# Seminar notes: a two-helix minibinder on a helical face of a DUF1772 protein

## An arginine at the edge of a greasy face

One arginine gave this site its character. Most of the surface was made of helices lined with oily side chains, but near one edge sat a positive charge that a binder could answer with acids. The target was a DUF1772 domain-containing protein from Friedmanniomyces, and the binder was a 63-residue minibinder.

Target sequence: MDSIIAAKLVSISSAFILSGYMLSPSQNTLPLLYPQPASVSTVLFRGVFNRGAALVIPVTGLSVAASAYLAYTAPTGSTERTLWAVSGAVTFAMLPMTQVVMMPGIHRLMDLSSGEASAQQKAAASGELLKLLKAWAAQNWVRVAMSGAGGLLGLYAMHLKEL

Starting design: LKIIIFFFILFFTMYYLHQQKYTKVIDKIQKNPDDVSPEKIEELEDEAEEEFFEKFFEILEEL

The two are predicted to dock like this:
Amino acid sequence: MDSIIAAKLVSISSAFILSGYMLSPSQNTLPLLYPQPASVSTVLFRGVFNRGAALVIPVTGLSVAASAYLAYTAPTGSTERTLWAVSGAVTFAMLPMTQVVMMPGIHRLMDLSSGEASAQQKAAASGELLKLLKAWAAQNWVRVAMSGAGGLLGLYAMHLKEL
Amino acid sequence: LKIIIFFFILFFTMYYLHQQKYTKVIDKIQKNPDDVSPEKIEELEDEAEEEFFEKFFEILEEL
């Protein structure tokens, strides 16, 4: 298989997989947690985040690496080079989005998931737990948009340069 | 056109399977509310995740 064709398939497939995978937590999964007891919702959030990270991080790496390769091999100054570079950059941006914007809420939720029942009940009674879950769901919508945009930019770049 | 449809199928398949995974986990928790511990929840998540990947690769083979 030609390395350029393989990289296009890897970049776009990875981005569409990421976007679809991450849409479910924001649209369906986290809303299912809102009415659950704190002892259940915090542990389920831990699973959503940890199992998600195990997939999202390596698949993001694949997409970004493929897009970077395609941008590097494209002619200097070409529209194709710009599209692959922007596709890779917007997909990559999910990582700093997580580490800078989302991580404080994640840390608090993770602490609650391993904490005592009294701390969980206090966070639930004060409304803190629900606020944290809803904030994460809203912030994750931005990650869905980032990976989606990355995939669509890659798709457009592929359309412009047919074999 | 076929390649574009393939990418969107990947998107919707991942969405659907993830949605099914957690719907099933929560249903099982609600059926046995007295047998709910962090370890049991993680066990249910492991079982659902295994099914998630089995179905994903099964669907991928049909493409």
């Amino acid at each position: 298989m030609d390395s350029i064709i393989a990289a296009k398939l890897v970049s776009i497939s990875s981005a569409f997989i990421l976007s679809g995978y991450m849409l479910s937590p924001s649209q369906n999964t986290l809303p299912l947690l809102y009415p659950q007891p704190a002892s259940v919702s915090t542990v389920l959030f831990r699973g959503v985040f940890n199992r998600g990270a195990a997939l999202v991080i390596p698949v993001t790496g694949l997409s970004v690496a493929a897009s970077a390769y395609l941008a590097y091999t494209a002619p200097t100054g070409s529209t194709e080079r710009t599209l692959w570079a922007v596709s890779g950059a917007v997909t990559f941006a999910m990582l700093p989005m997580t580490q800078v914007v989302m991580m404080p809420g994640i840390h608090r939720l993770m602490d609650l998931s391993s904490g005592e029942a009294s701390a969980q009940q206090k966070a639930a009674a004060s409304g803190e737990l629900l606020k944290l879950l809803k904030a994460w769901a809203a912030q994750n919508w931005v990650r869905v948009a980032m990976s989606g945009a990355g995939g669509l930019l890659g798709l457009y770049a592929m359309h412009l340069k047919e074999l | 056109l076929k390649i574009i449809i393939f990418f969107f199928i990947l998107f919707f398949t991942m969405y659907y399977l993830h949605q099914q995974k957690y719907t099933k986990v929560i249903d099982k928790i609600q059926k046995n509310p007295d047998d709910v511990s962090p370890e049991k929840i993680e066990e249910l998540e492991d079982e659902a995740e295994e099914e998630f990947f089995e179905k994903f690769f099964e669907i991928l083979e049909e493409l």

That arginine was the target's Arg51. In the starting model, binder residues Glu42, Glu45, Asp46 and Glu49, all on helix 2, clustered around it and the neighboring Arg46. Helix 1 of the binder ran along the oily stretch, from the target's Leu9 past Phe16 and Leu23 toward Leu44. Every structure and every binding outcome below was computed, not measured, so whether any of these designs truly binds remains unknown.

## Helix 1 beside Phe16 and Ser13

Trial 1 combined F8Y, L10V, K21Y and E49Y. The old Phe8 had rested on the target's Phe16, Leu10 on Ser13 and Ile17, and Glu49 on Arg51, with a salt bridge; Lys21 had only grazed Arg51. The variant underperformed the current lead by a wide margin in silico, so the starting design stayed in place. Tyr8 and Tyr21 made no lasting contact, Val10 kept only Ile17, and Tyr49 still lay against Arg51. Tyrosine carries no negative charge, so the lost salt bridge may have contributed, but four mutations came together.

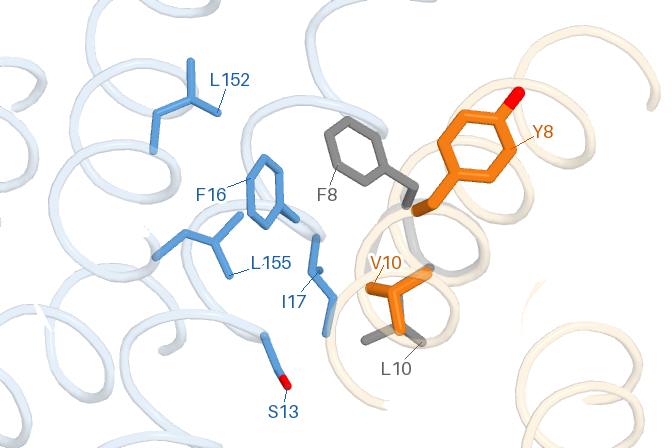
F8Y and L10V near the target's Ser13, Phe16, Ile17, Leu152 and Leu155, with old side chains gray, new ones orange and target residues blue. Each close-up shows one of several predicted models, with close polar atoms joined by dashes; the text counts only contacts that most of the models share.

Trial 2 paired F7E with E45Q. Phe7 had nestled among the target's Leu9, Ile12, Ser13, Phe16 and Leu155, while Glu45 had touched Leu44 and paired with Arg51. In silico the variant performed on par with the current lead, which was kept. Glu7 still touched Ile12, Ser13 and Phe16 and hydrogen-bonded to Ser13, while Gln45 kept its neighbors without the salt bridge. Perhaps the new polar bonds offset some of the lost oily contact.

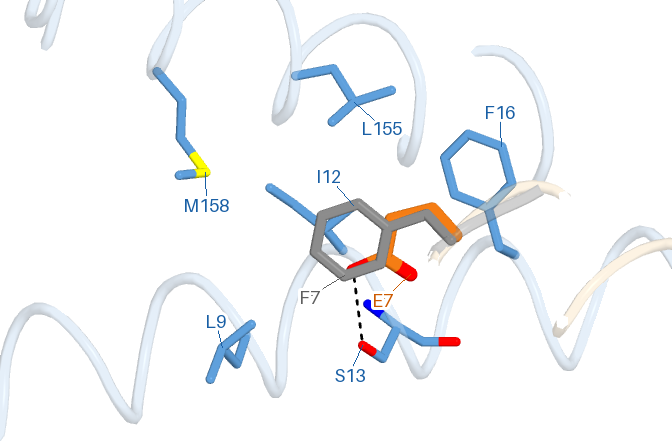
F7E near the target's Leu9, Ile12, Ser13, Phe16, Leu155 and Met158.

Trial 3 brought F11W and E49F. Phe11 had sat against the target's Phe16, Ser19, Gly20 and Leu23, and Glu49 had held Arg51 by charge and contact. The pair underperformed in silico, and the current lead was unchanged. Trp11 covered the same four residues and added a hydrogen bond to Ser19; Phe49 touched Tyr21 and Arg51. Nearby, Phe7 let go of Leu9 and Phe8 of Phe16. The uncharged Phe49 could not form a salt bridge, a possible cost, though Trp11 was not tested apart from it.

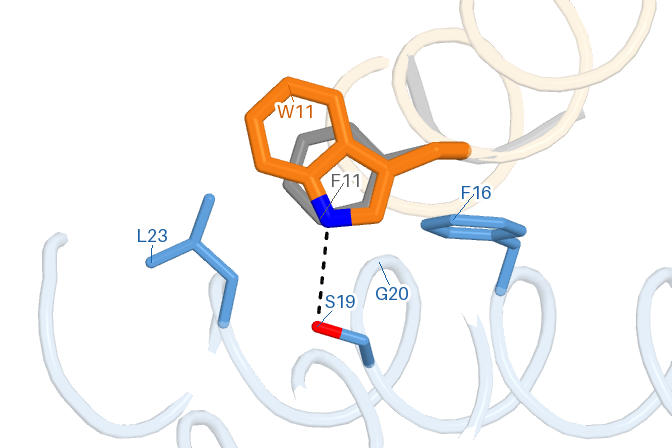
F11W near the target's Phe16, Ser19, Gly20 and Leu23.

Trial 4 returned to position 7 with F7D, alongside F56V. Phe7 still had its oily set of Leu9, Ile12, Ser13, Phe16 and Leu155 on the target, and Phe56 had brushed Ile17. The result was level with the current lead in silico, so nothing was carried forward. Asp7 hydrogen-bonded to Ser13 and kept only Phe16 as a packing partner; Val56 had no lasting contact. As with glutamate, a polar bond to Ser13 may have made up for part of the lost packing.

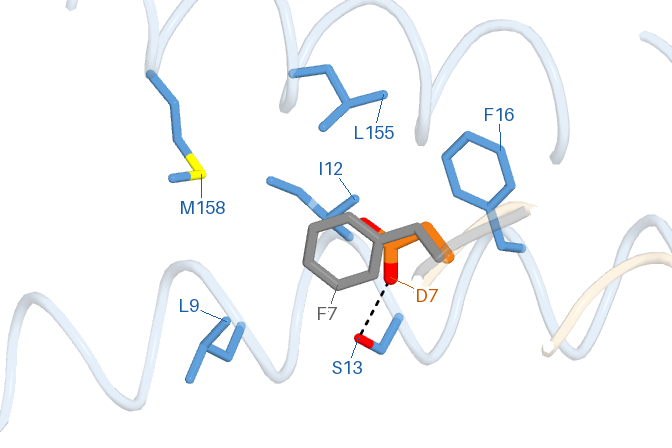
F7D near the target's Leu9, Ile12, Ser13, Phe16, Leu155 and Met158.

## The Gly20 to Gln27 stretch

Trial 5 joined Y15F to Q30N. Tyr15 had leaned on the target's Gly20, Leu23, Ser24 and Gln27, with a hydrogen bond to Gln27, and Gln30 had skimmed Gln36. This variant matched the current lead in silico, and the lead stood. Phe15 touched the same residues without the hydrogen bond, and Asn30 still only skimmed Gln36. The aromatic ring probably supplied most of what mattered in that contact, with the hydroxyl adding little.

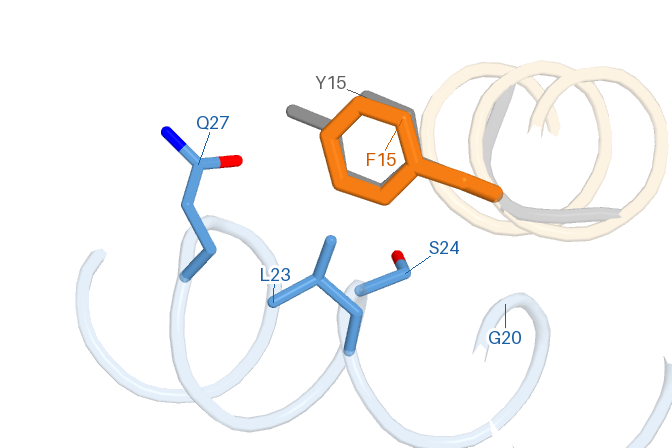
Y15F near the target's Gly20, Leu23, Ser24 and Gln27.

Trial 6 gathered M14A, Y15N, Y16K and E62S. Met14 had covered the target's Ile17, Gly20 and Tyr21, and Tyr15 had its contacts from Gly20 to Gln27; Tyr16 and Glu62 had touched nothing steadily. The variant outperformed the current lead in silico, and all four mutations were carried forward. Ala14 kept Ile17 and Tyr21, and the Asn15 side chain hydrogen-bonded to the backbone of Gly20. Elsewhere, the binder's Gln19 gained Ser24 and Phe56 gained Ile17. The contacts do not show which mutation helped.

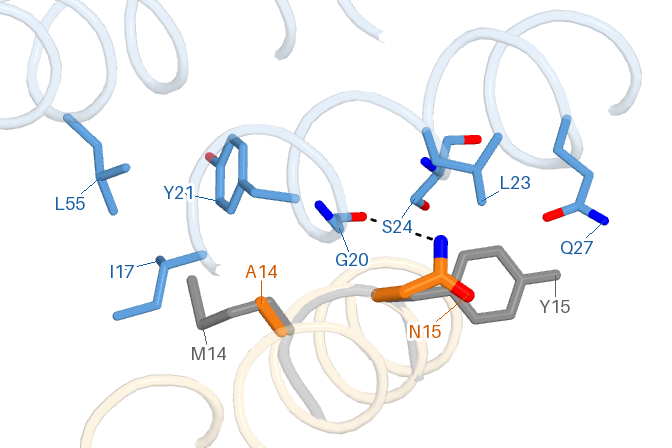
M14A and Y15N near the target's Ile17, Gly20, Tyr21, Leu23, Ser24, Gln27 and Leu55.

## Leu44, Val48 and the arginine

Trial 7 tested V25A with E45I. Val25 had just reached the target's Leu44, while Glu45 had touched Leu44 and bridged to Arg51. The new lead held its place, as this variant underperformed it in silico. Ala25 had no lasting contact. Ile45 still lay against Leu44 and Arg51, but the binder's Glu49 also lost its salt bridge to Arg51. Fewer charge pairs around the arginine is a reasonable suspicion, not a proven cause.

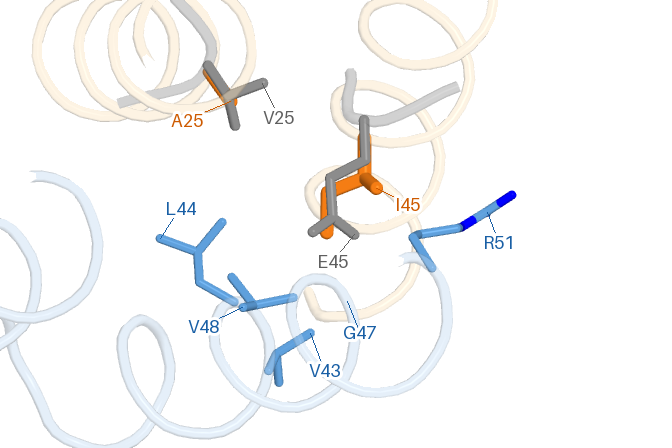
V25A and E45I near the target's Val43, Leu44, Gly47, Val48 and Arg51.

Trial 8 set N15Y beside Y22W. Asn15 had bonded to the backbone of the target's Gly20, and Tyr22 had touched Thr29, Leu44 and Val48 while its side chain hydrogen-bonded to the backbone of Val48. In silico, the pair underperformed the current lead, which remained. Tyr15 recovered the wider contact from Gly20 to Gln27, including the bond to Gln27. Trp22 reached Thr29, Gly47, Val48 and Arg51 but lost Leu44 and the bond to Val48. The bulkier ring may have fitted less well, although the mutations were not separated.

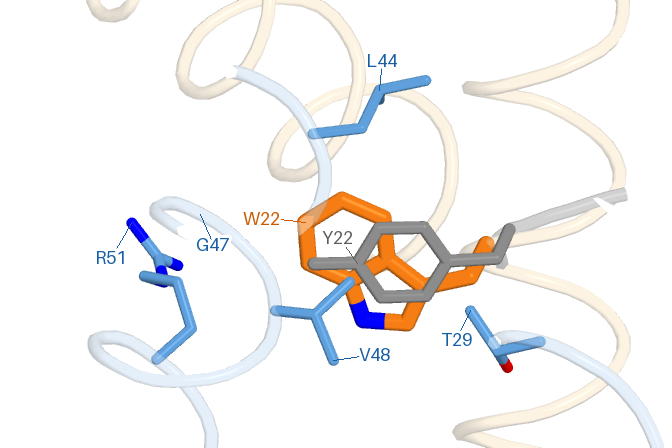
Y22W near the target's Thr29, Leu44, Gly47, Val48 and Arg51.

Trial 9 linked Q30S and I41F. Gln30 had skimmed the target's Gln36, and Ile41 had sat on Val40, Val43 and Leu44. The variant underperformed in silico, leaving the current lead as it was. Ser30 behaved much as before and Phe41 kept all three partners, yet around it Tyr22 and Ile26 lost Leu44, and Pro38 lost Val43. The larger phenylalanine may have pushed its neighbors aside.

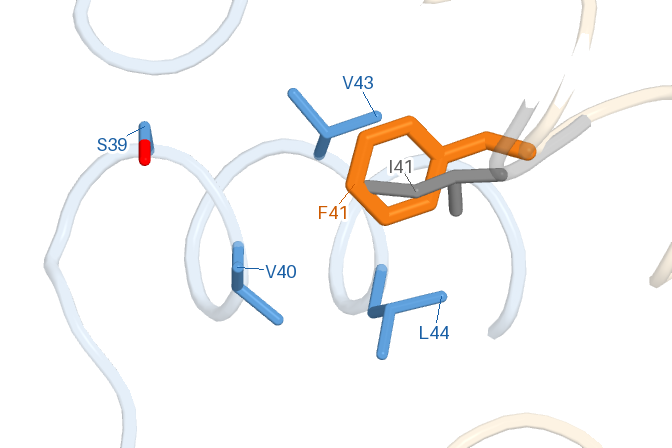
I41F near the target's Ser39, Val40, Val43 and Leu44.

Trial 10 came with F8M and Y22Q. Phe8 had rested on the target's Phe16, and Tyr22 had its three packing partners plus the bond to the backbone of Val48. This one underperformed the current lead by a large margin in silico, and the lead was kept. Met8 still touched Phe16, but Gln22 held only Thr29. Losing the aromatic ring at position 22 is a likely part of the drop, with the change at position 8 as a possible partner.

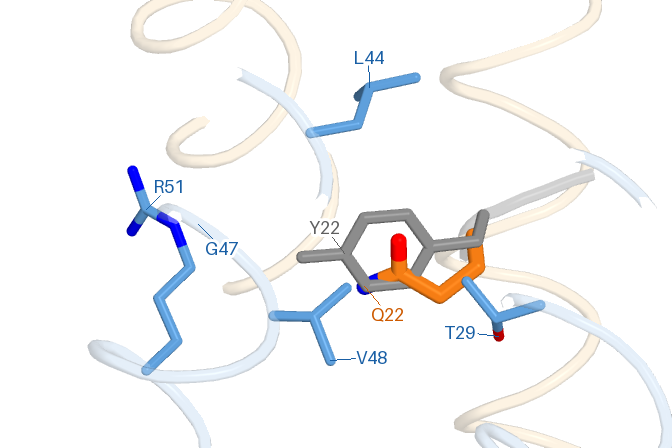
Y22Q near the target's Thr29, Leu44, Gly47, Val48 and Arg51.

## Both helices, from Leu9 to Arg46

Trial 11 changed four helix 1 positions: F7L, L10M, A14E and N15S. Phe7 had filled the space between the target's Leu9 and Leu155, Leu10 had touched Ser13 and Ile17, Ala14 had met Ile17 and Tyr21, and Asn15 had bonded to Gly20. The variant fell far short of the current lead in silico, so the lead did not change. Leu7 lost Leu9, Met10 only grazed Ile17, Glu14 touched Ile17, Gly20 and Tyr21, and Ser15 stayed at Gly20. A charged glutamate against oily Ile17 was probably unwelcome, but the blame cannot be assigned to it alone.

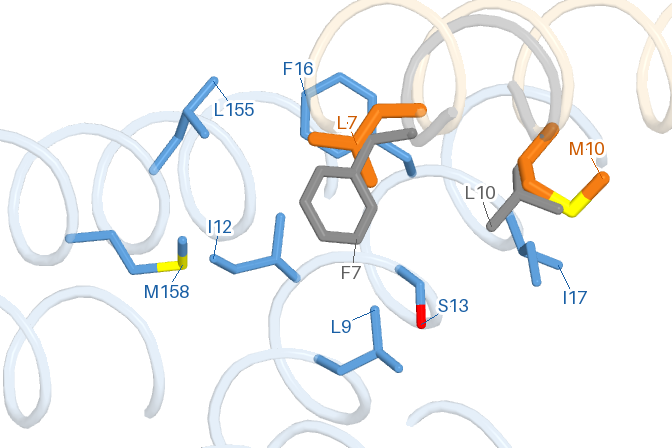
F7L and L10M near the target's Leu9, Ile12, Ser13, Phe16, Ile17, Leu155 and Met158.

Trial 12 put F11I with E42Q, E45Q and D46K. Phe11 had covered the target's Phe16, Ser19, Gly20 and Leu23; Glu42 had paired with Arg46, and Glu45 and Asp46 with Arg51. In silico the variant underperformed by a wide margin, and the current lead remained. Ile11 kept only Phe16, Gln42 and Lys46 made only glancing contacts, and Gln45 bonded to the backbone of Leu44. Removing negative charge beside two arginines, and adding a positive one, likely weakened the modelled attraction.

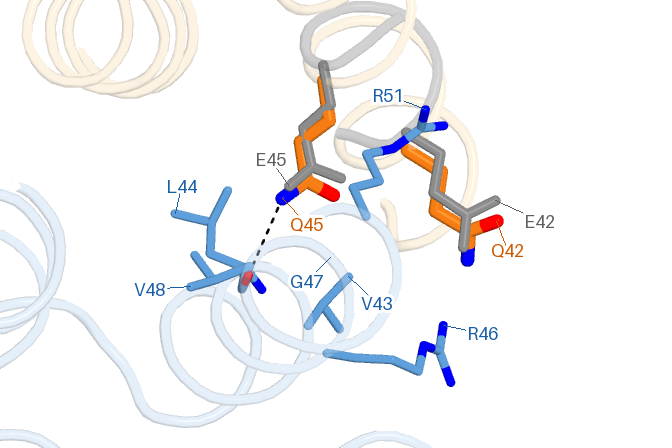
E42Q and E45Q near the target's Val43, Leu44, Arg46, Gly47, Val48 and Arg51.

Trial 13 assembled F8Y, L10F, F11I and Q19E. On the target, Phe8 had met Phe16, Leu10 had met Ser13 and Ile17, Phe11 had spanned Phe16 to Leu23, and Gln19 had touched Ser24 and Asn28, its backbone also bonding to Ser24. The predicted result was a steep underperformance, and the current lead held. Tyr8 lost lasting contact, Phe10 kept Ile17, Ile11 kept Gly20, and Glu19 kept Asn28. Asn15 gained polar bonds, but these evidently did not compensate for what may have been a loss of oily contact.

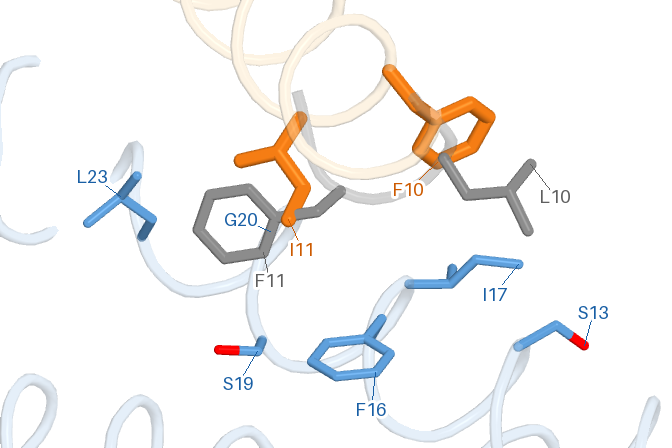
L10F and F11I near the target's Ser13, Phe16, Ile17, Ser19, Gly20 and Leu23.

## The N-terminal end at Leu155 and His159

Trial 14 altered the start of the binder with L1S and I4T. Leu1 had touched nothing steadily, and Ile4 had rested on the target's Leu155. The variant outperformed the current lead in silico, and both mutations were carried forward. Ser1 brushed His159, Thr4 brushed Leu155 and His159, and the binder's Phe7 gained Met158. These light contacts do not fully explain the gain.

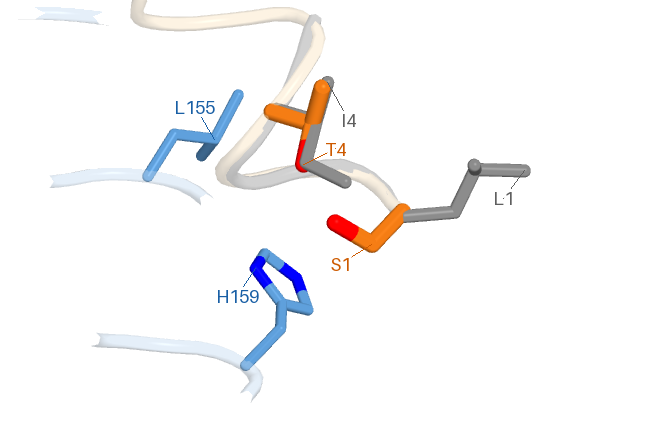
L1S and I4T near the target's Leu155 and His159.

## Charge and aromatics across helix 2

Trial 15 matched E45I with E49Q. Both glutamates had touched Arg51 on the target and formed salt bridges with it, and Glu45 had also met Leu44. In silico the variant kept pace with the current lead without passing it, so the lead stayed. Ile45 kept both neighbors and Gln49 stayed against Arg51, while the binder's Glu42 picked up a salt bridge to that arginine. That replacement charge pair may have softened the loss.

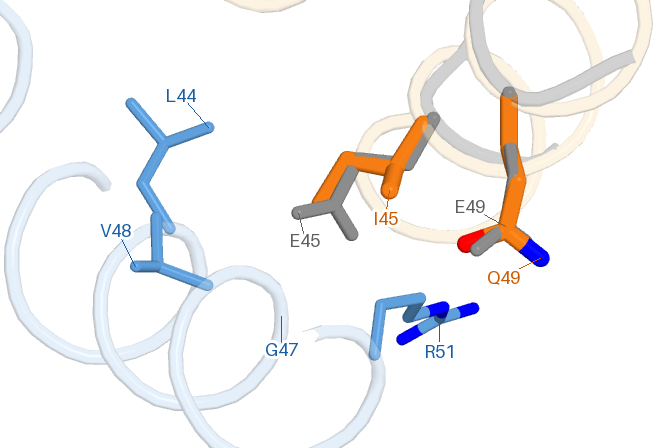
E45I and E49Q near the target's Leu44, Gly47, Val48 and Arg51.

Trial 16 combined Y22I and E45R. Tyr22 had its contacts with the target's Thr29, Leu44 and Val48 and its bond to the backbone of Val48, and Glu45 had paired with Arg51. The variant underperformed the current lead heavily in silico, and the lead was retained. Ile22 kept only Thr29, Arg45 lay against Gly47 and Arg51, and the binder's Glu49 lost its salt bridge. Placing one positive charge beside another was probably unfavorable, and the loss of Tyr22 may have added to it.

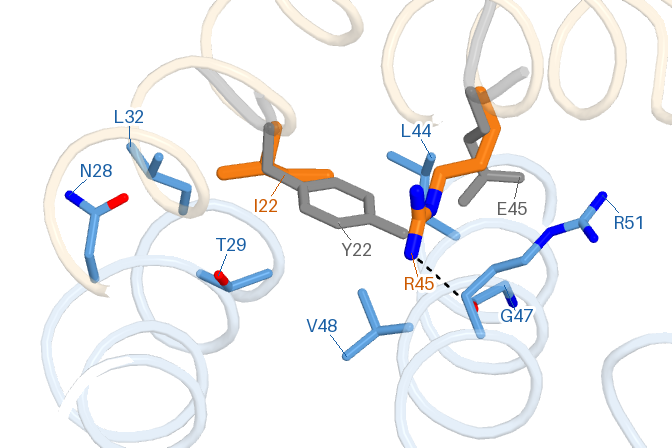
Y22I and E45R near the target's Asn28, Thr29, Leu32, Leu44, Gly47, Val48 and Arg51.

Trial 17 grouped F8L, Q30M, E49K and F52H. Phe8 had rested on the target's Phe16, Gln30 had skimmed Gln36, Glu49 had paired with Arg51, and Phe52 had covered Tyr21. The variant underperformed by a wide margin in silico, and the current lead stood. Leu8 only grazed Phe16, Met30 still skimmed Gln36, and Lys49 and His52 found no steady partner. Lysine would be expected to repel Arg51, though any of the other changes may also have hurt.

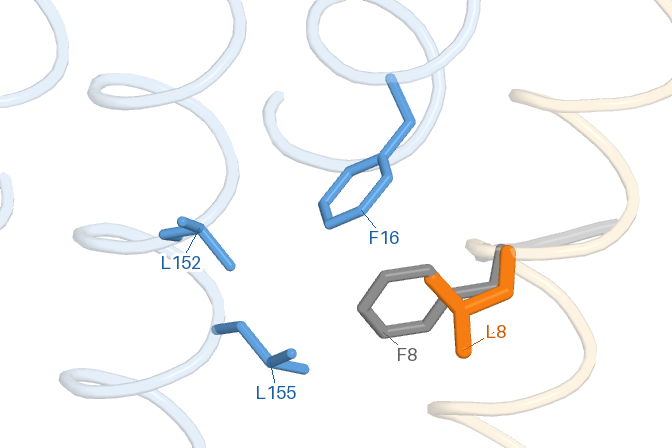
F8L near the target's Phe16, Leu152 and Leu155.

Trial 18 introduced F6M and K21M. Phe6 had come close to the target's Ser13, and Lys21 to Arg51, both only lightly. The variant was level with the current lead in silico, and the lead was kept. Met6 drifted toward Leu9 and Met21 stayed near Arg51. Since neither original side chain had held the target firmly, little was probably at stake.

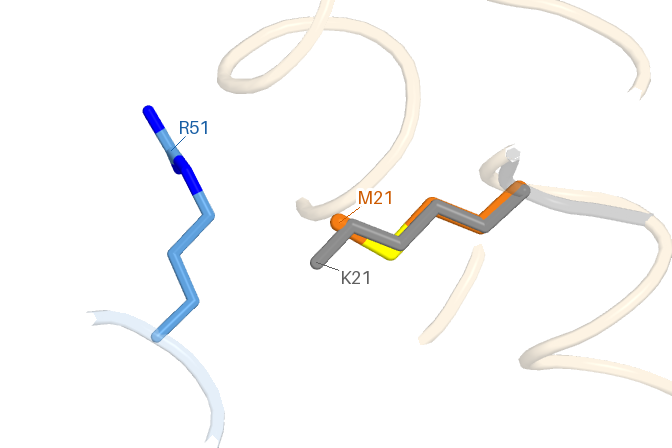
K21M near the target's Arg51.

Trial 19 applied A14M and N15Y. Ala14 had touched the target's Ile17 and Tyr21, and Asn15 had bonded to the backbone of Gly20. The variant performed on par with the current lead in silico, so it was not carried forward. Met14 regained Gly20, and Tyr15 regained Leu23, Ser24 and Gln27, while the binder's Gln19 lost Ser24 and Phe56 lost Ile17. Gains and losses may simply have balanced.

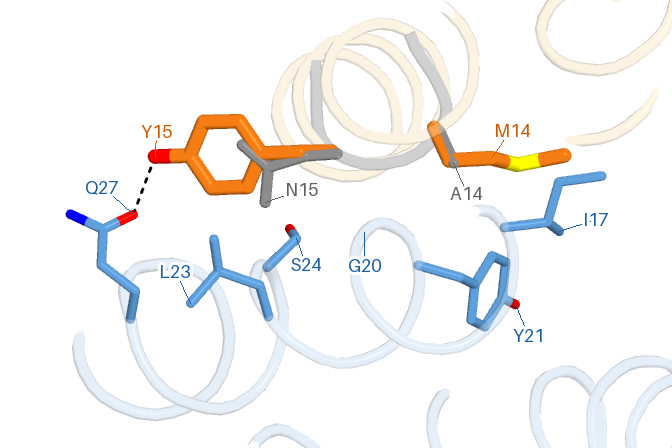
A14M and N15Y near the target's Ile17, Gly20, Tyr21, Leu23, Ser24 and Gln27.

The overall best was therefore the lead from Trial 14, carrying M14A, Y15N, Y16K and E62S together with L1S and I4T. It outperformed the starting design in silico.

Final design: SKITIFFFILFFTANKLHQQKYTKVIDKIQKNPDDVSPEKIEELEDEAEEEFFEKFFEILESL

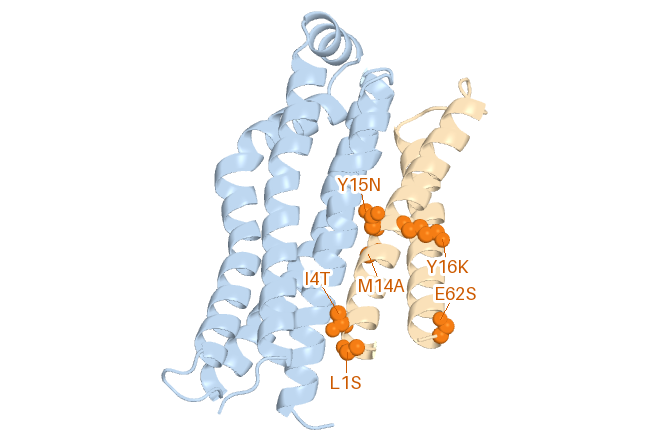
The whole final complex, with the target pale blue, the binder pale orange and the side chains that differ from the start shown as orange spheres.

## What this target wants from a binder

The predictions favored an oily, aromatic helix 1. Phe8 against Phe16, and Phe11 across Phe16 to Leu23, were worth keeping: every variant that changed either one underperformed, though always alongside other mutations. The same doubt applied to Leu10, which met Ser13 and Ile17. Position 7 was more forgiving, since acids that could bond to Ser13 held level.

Tyr22 looked like an anchor at Thr29, Leu44 and Val48. Tryptophan, glutamine and isoleucine there all came with underperformance, again never in isolation. Position 15 accepted asparagine, tyrosine or phenylalanine, and position 14 accepted alanine or methionine. At the N-terminal end, small polar residues at positions 1 and 4 were favored as a pair.

On helix 2, the predictions favored negative charge facing Arg46 and Arg51, shared among Glu42, Glu45, Asp46 and Glu49. Single sites had some slack, as neutral residues at 45 and 49 held level in one pairing, but stripping several acids or adding a lysine or arginine there went with large losses. Ile41 suited Val40, Val43 and Leu44, and a bulkier phenylalanine was best avoided, with the caveat that it too was tested in company.